The target is a protease complex subunit PrcB family protein from *Nitrosomonas*, and the sequence shown may be only one domain of it.

Target sequence: MKCFFQKILLVMLFTGFSYQNALASDIYSHIVLDLPGRLERTVPWVKIIKTRDEWMQLYDELTTVLSEPDPLPEIDFENFQLIAGGIGVKSTGGNSLLVQGIYEFDHDIVIYILDVTPGAHCSAIAVIDYPMTAFLIRKTEKPLSFHVQQAKIGCVE

Starting binder sequence, a 68-residue minibinder: SEERLRELARELQRKMGDKVTVMLEPLKKNEKGEPMYILTLIDEDGNIHMHVGNEEQIEELLARLLRQ

Predicted structure:
Amino acid sequence: MKCFFQKILLVMLFTGFSYQNALASDIYSHIVLDLPGRLERTVPWVKIIKTRDEWMQLYDELTTVLSEPDPLPEIDFENFQLIAGGIGVKSTGGNSLLVQGIYEFDHDIVIYILDVTPGAHCSAIAVIDYPMTAFLIRKTEKPLSFHVQQAKIGCVE
Amino acid sequence: SEERLRELARELQRKMGDKVTVMLEPLKKNEKGEPMYILTLIDEDGNIHMHVGNEEQIEELLARLLRQ
């Protein structure tokens, strides 16, 4: 009983915080990037990359295992920033992170991400995975909040 | 300070028990040279809530969570 109340209160605090701080909301545009590798971090993480030097550091980490990586892709950091993040380690394959929506409020930007995983009785390959995504948004000084919701795809027969 | 934020995060972890995992991690300084942090909450269903902010913003968020 208290567990249900605590979950509702926690969600209301995050959701209420966003609503209390914003009188209007707009969809904030983004561009998903296909990265050449993954960071093998065991806990959830986010990197906010606003400079070429920061981008080069991430790219070097992602391409460490490649003998001849492609040249660093150019990003216009005068106008954009790169958001990269992961949800930690998974013991099954078939996971994907989808940017569900990005909403700008008066005082913050809220980013909703869907973690799509195979359902409990789906046939999934038992492999170690580090799901992550990266996307560009217009440069901002507003605080960022991320909400990752679990979504299990059914094996709908 | 970072120590103050870690103290508040530990207090929040004690309050939440094992229902929610509370993590606080430093990030690179922002363009103004301010220390930045990320507060991460993971519930029993595996939903993840992450908030990036400076010391003042994260302290305010922790204080609100502690008040309920």

Nothing here was tested at the bench: the structures are computed models, and every effect on binding is a model's prediction.

With the starting design as the incumbent, the first variant carried a single mutation, T to V at position 40. T40 sat on the binder's second strand, where it made only slight contact with the target's P44. When V was put into the binder at this position, affinity for the target was predicted to hold, and the incumbent stayed. V40 settled more fully against P44, while M50 of the binder lost its contact with the target's W45. Valine is about the size of threonine but less polar, so the small gain at P44 may simply have been offset.

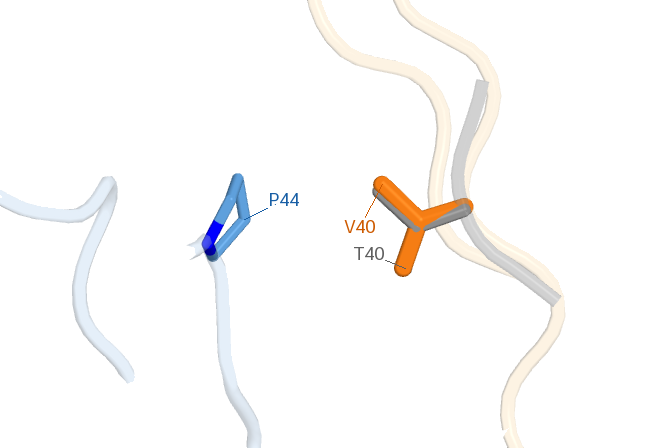
T to V at position 40, with the old side chain in gray, the new one in orange and the target's P44 in blue. Here and below, any dashes link polar atoms that lie close in one sampled model; a bond that most other predictions lack is treated as absent in the text.

The next variant changed I to L at position 38, also on the second strand. I38 had rested against the target's V46. As a result of this mutation, affinity was predicted to increase, and L38 was carried forward. The new side chain lay against the target's W45 instead of V46. Leucine and isoleucine are equally greasy and equal in size, so the difference probably lay in shape, with leucine the better fit beside the broad tryptophan.

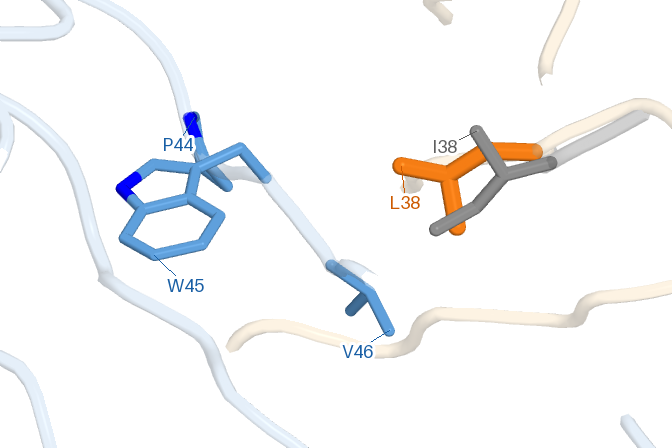
I to L at position 38, shown with the target's P44, W45 and V46.

Two mutations came together in the following variant: E to Y at position 25, on the first strand, and L to I at position 65, on the second helix. E25 had formed a salt bridge with the target's R41, and L65 had lightly touched the target's L13 and F14. The predicted effect of the pair on binding was negative, and neither was kept. Y25 now leaned on the target's V43, and I65 on F14. Tyrosine carries no charge to pair with R41, and that loss may have outweighed the new contacts, though the two mutations were not tested apart.

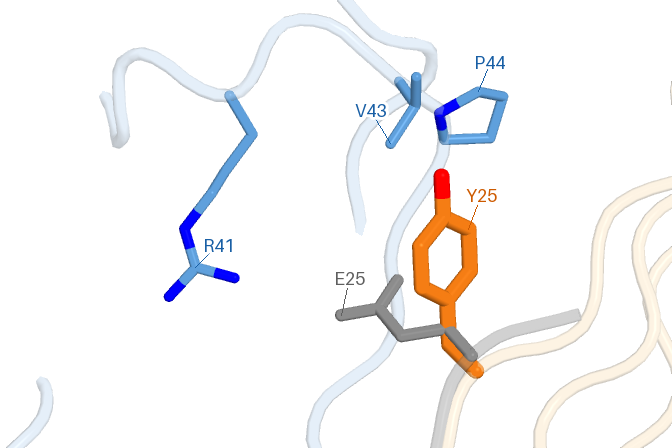
E to Y at position 25, shown with the target's R41, V43 and P44.

Another pair followed: K to P at position 29, in a loop, and A to L at position 63, on the second helix. Neither K29 nor A63 had a steady contact with the target. Versus the incumbent, this variant was predicted to be the stronger binder, and both mutations were carried forward. P29 and L63 did not touch the target either, and H49 of the binder even lost its hydrogen bond to the target's H147. The contacts therefore do not explain the gain. Proline is rigid and may have steadied the loop, but that is a guess, and the share of each mutation is unknown.

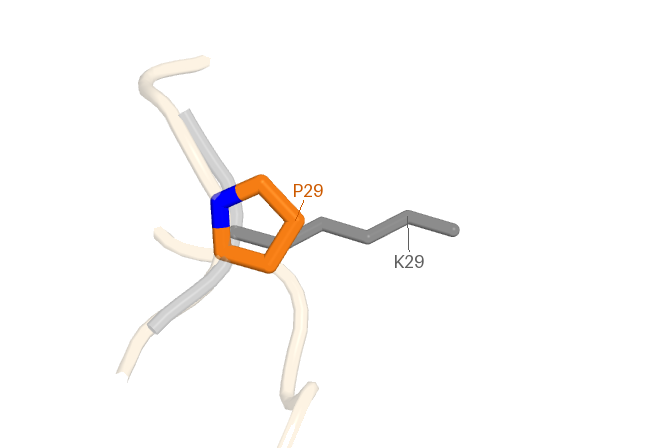
K to P at position 29, with no target residue close enough to be drawn.

The next variant combined G to L at position 46 with M to I at position 50, both on the third strand. The backbone of G46 hydrogen-bonded to the target's Q150. M50 reached four target residues, P44, W45, V46 and F146, and its backbone paired with that of F146. With both mutations in the binder, affinity for the target was predicted to fall sharply, and the incumbent stood. L46 kept the backbone bond and added contact with Q150. I50 kept its backbone pairing but touched only V46 and F146. Isoleucine is shorter than methionine, which may account for the lost reach, but the harm cannot be assigned to either mutation.

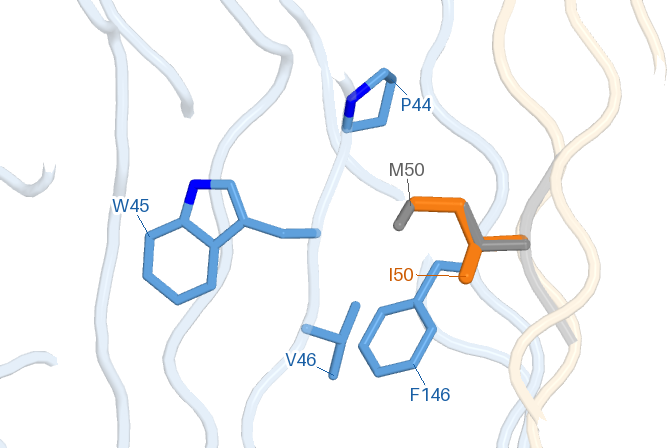
M to I at position 50, shown with the target's P44, W45, V46 and F146.

L to F at position 38 was then joined with I to V at position 48, on the third strand. L38 lay against the target's W45. I48 packed against the target's P44, I87 and V148, and its backbone paired with that of V148. As a result of the two mutations, affinity was predicted to decrease by a wide margin, and neither was kept. F38 touched P44, W45 and V46, more than leucine had. V48 kept its backbone pairing, P44 and V148 but lost I87, and M50 of the binder let go of P44 and W45. Valine is one carbon smaller than isoleucine and may have left a gap, though the bulky F38 could also be to blame.

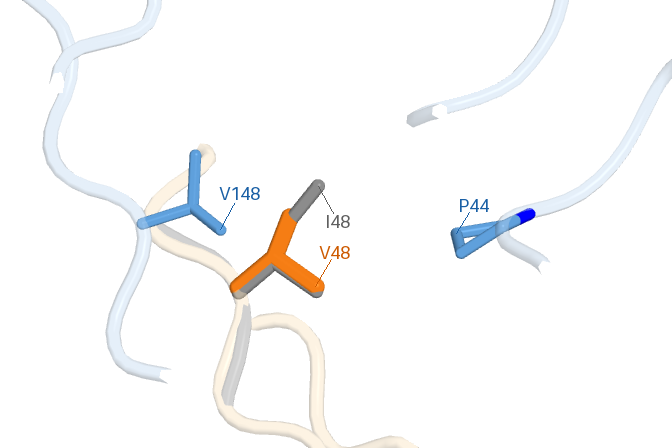
I to V at position 48, shown with the target's P44 and V148.

A single mutation came next, N to D at position 47, on the third strand. The side chain of N47 hydrogen-bonded to the backbone of the target's Q150. The predicted effect on binding was neutral, so N47 remained. D47 kept that bond, touched the target's Q149 and formed a salt bridge with the target's K7, as did D43 and D45 of the binder. So many new charge contacts might have been expected to help. Salt bridges at a surface often repay little, because both partners must give up water.

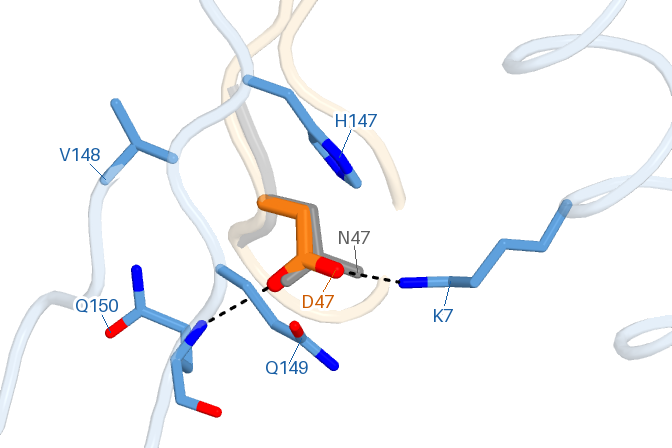
N to D at position 47, shown with the target's K7, H147, V148, Q149 and Q150.

The following variant carried L to M at position 27, in a loop, and Q to F at position 57, on the second helix. L27 only grazed the target's V46, while Q57 lay against the target's P143. Versus the incumbent, the variant was predicted to be the stronger binder, and both mutations were carried forward. M27 still only grazed V46, but F57 covered both P143 and D108. Nearby, K28 of the binder formed a salt bridge with the target's E54 and E31 came against E141, while M23 lost V43. A broad aromatic ring suits a proline surface, so F57 is the likelier source of the gain, although the pair was never split.

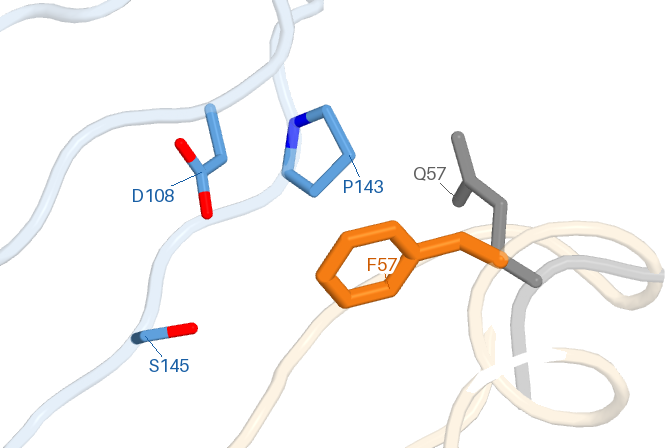
Q to F at position 57, shown with the target's D108, P143 and S145.

T to V at position 40 was then tried again in the new background, where T40 already packed against the target's P44. With V in its place, affinity for the target was predicted to hold, and T40 stayed. V40 touched the same proline. Around it, M23 regained V43 and V52 reached V46, while M50 lost W45. With P44 covered by either side chain, the swap probably had little to offer.

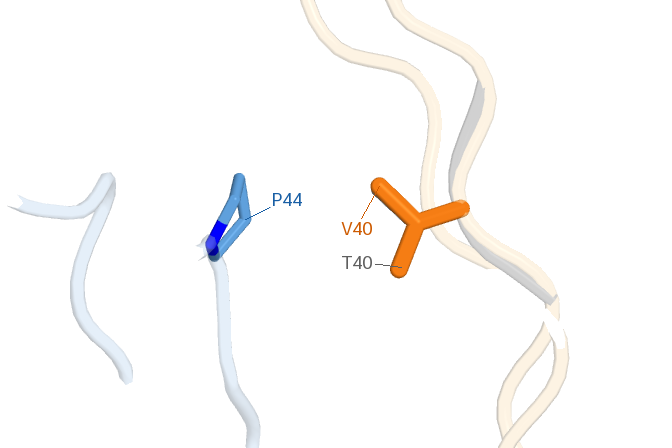
T to V at position 40 in the newer background, shown with the target's P44.

The same mutation was next paired with D to N at position 45, in a loop. T40 packed against the target's P44, and D45 barely met Q150. As a result of the two mutations, affinity was again predicted to hold, and the incumbent was unchanged. V40 still covered P44 and N45 still barely met Q150. Elsewhere, the binder's M23, L38 and V52 gained contacts with the target's V43, W45 and V46 in turn, while E31, G46 and M50 lost theirs with E141, Q150 and W45. These gains and losses may have cancelled out.

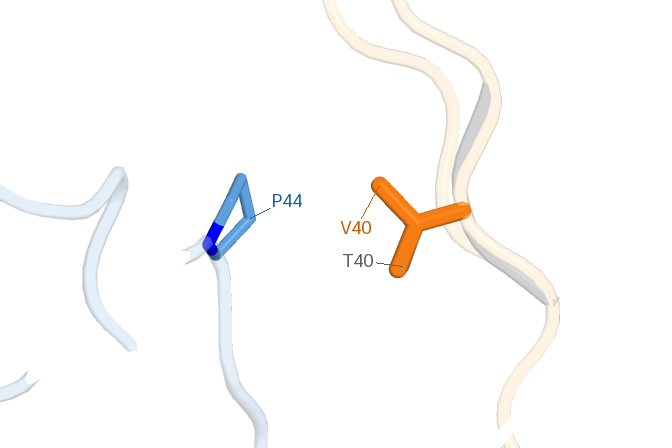
T to V at position 40, made together with D to N at position 45, shown with the target's P44.

Two neighbors on the third strand changed in the next variant: I to V at position 48 and H to F at position 49. I48 packed against the target's P44, I87 and V148, and H49 hydrogen-bonded to H147. The predicted effect on binding was negative, and both mutations were dropped. V48 again lost I87 while keeping its backbone pairing. F49 gained packing on the target's F14 and H147 but could not replace the hydrogen bond. Either the smaller side chain at 48 or the lost polarity at 49 may have cost affinity.

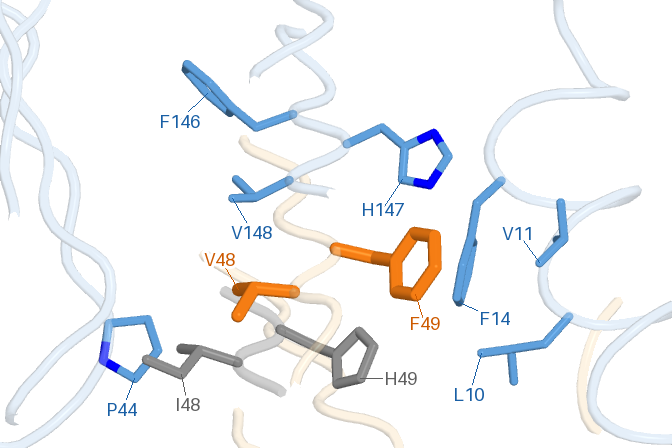
I to V at position 48 and H to F at position 49, shown with target residues including F14, P44, H147 and V148.

Position 48 was then changed alone, from I to A. I48 had the same three side-chain neighbors on the target, P44, I87 and V148, and the same backbone pairing with V148. Versus the incumbent, this variant was predicted to be by far the weaker binder, and I48 was retained. A48 kept the backbone pairing but touched only V148. Alanine is too small to fill the space isoleucine occupied, and here no second mutation clouds the reading.

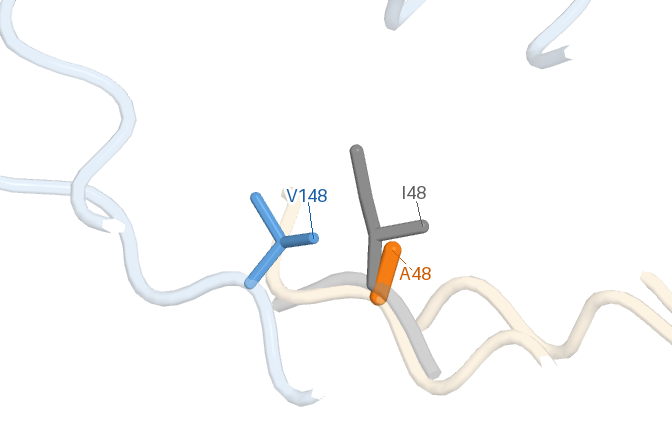
I to A at position 48, shown with the target's V148.

The next pair lay on the second helix: L to V at position 61 and L to F at position 62. Neither leucine had a steady contact with the target. With both mutations in the binder, affinity for the target was predicted to hold, and the leucines stayed. V61 and F62 made no steady contact either. M23 gained V43 and E31 lost E141, shifts too small to suggest a clear direction.

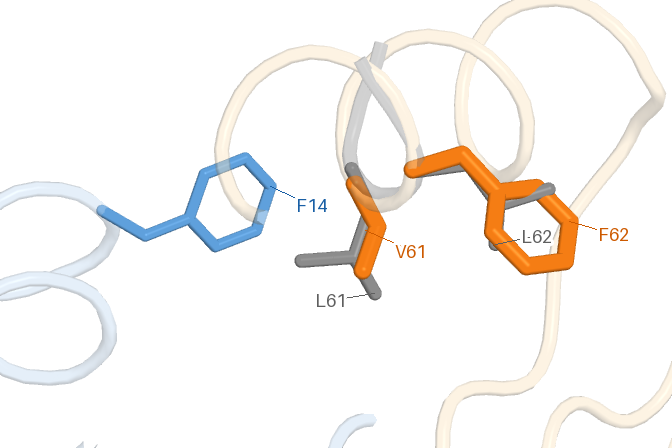
L to V at position 61 and L to F at position 62, shown with the target's F14.

D to N at position 45 was now tried alone. D45 barely met the target's Q150. As a result of the mutation, affinity was predicted to hold, and D45 stayed. N45 met Q150 just as lightly. The two side chains are nearly the same size, and with so little contact the lost charge probably had nothing to act on.

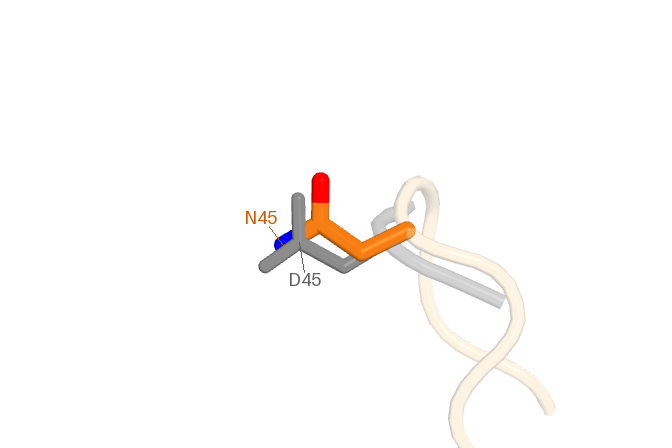
D to N at position 45, with no target residue close enough to be drawn.

E to R at position 31, in a loop, was combined with L to N at position 38, on the second strand. E31 formed a salt bridge with the target's K139 while lying close to the like-charged E141. L38, in this background, barely touched V46. The predicted effect on binding was neutral, and neither mutation was kept. R31 reversed the pattern, bridging to E141 while sitting near the positive K50 and K139, and N38 still only brushed V46. Either charge at 31 finds one partner and some repulsion, which may explain the balance, though opposite effects at the two positions could also be hidden.

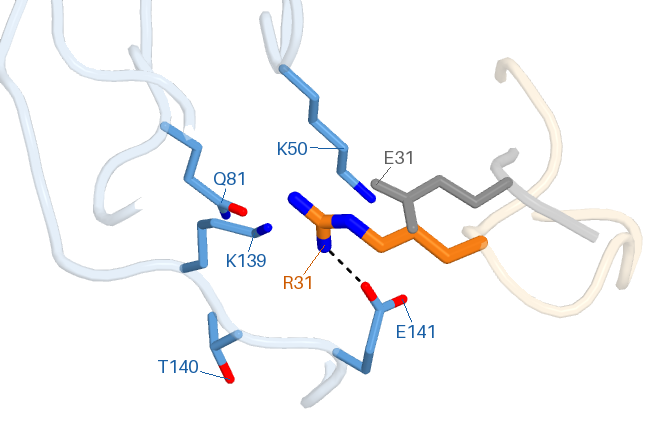
E to R at position 31, shown with target residues including K50, K139 and E141.

The next variant changed M to R at position 23, on the first strand, where M23 made only light contact with the target's V43 and P44. Versus the incumbent, it was predicted to be an equally good binder, and M23 remained. R23 lay more firmly against V43. Arginine's long carbon chain can cover a valine much as methionine does, which may be why so little changed.

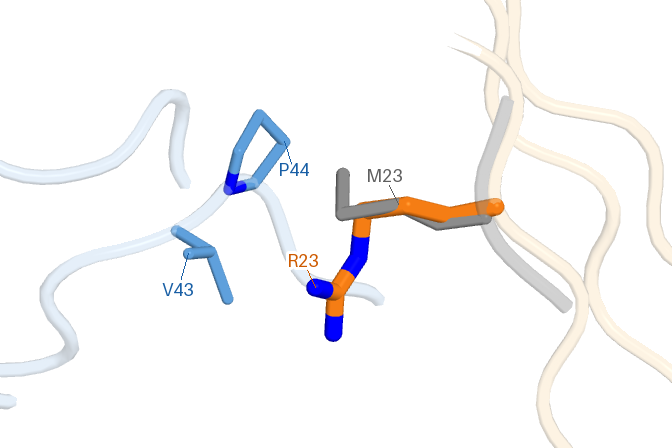
M to R at position 23, shown with the target's V43 and P44.

That was the last variant. The overall best is the incumbent set by the L27M and Q57F pair, which also carries I38L, K29P and A63L. It is predicted to bind far better than the starting design.

Best binder sequence: SEERLRELARELQRKMGDKVTVMLEPMKPNEKGEPMYLLTLIDEDGNIHMHVGNEEFIEELLLRLLRQ

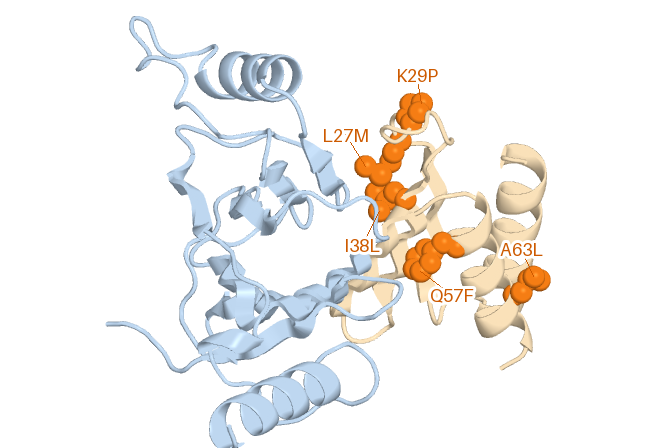
The whole complex, target in pale blue and binder in pale orange, with the side chains that differ from the start as orange spheres.

This target, as the predictions have it, wants a binder strand laid along its own strand from L144 to Q150. The binder's third strand does this, with backbone pairing at I48, M50 and V52. Position 48 has the clearest demand: a side chain as large as isoleucine, filling the space between P44, I87 and V148. Alanine alone was sharply worse, and valine appeared only in variants that lost ground. At position 50, long, flexible methionine spans P44, W45, V46 and F146. Isoleucine there, and leucine at 46, are best avoided together, though which does the harm is unknown. Position 49 may prefer a polar histidine facing H147, but phenylalanine was tried only alongside valine at 48.

On the second helix, position 57 appears to favor a broad aromatic against P143 and D108. At position 38, leucine was favored over isoleucine, but its later swap to asparagine, made with a charge reversal at 31, cost nothing overall. At position 25, it seems prudent to keep the negative charge facing R41. Positions 23, 40, 45 and 47 tolerated the changes tried, and even new salt bridges to K7 brought no predicted gain. The predictions favor filling the greasy patch around P44 fully before adding charge at the rim. They also leave room for gains away from the interface, as the unexplained benefit of P29 and L63 together shows.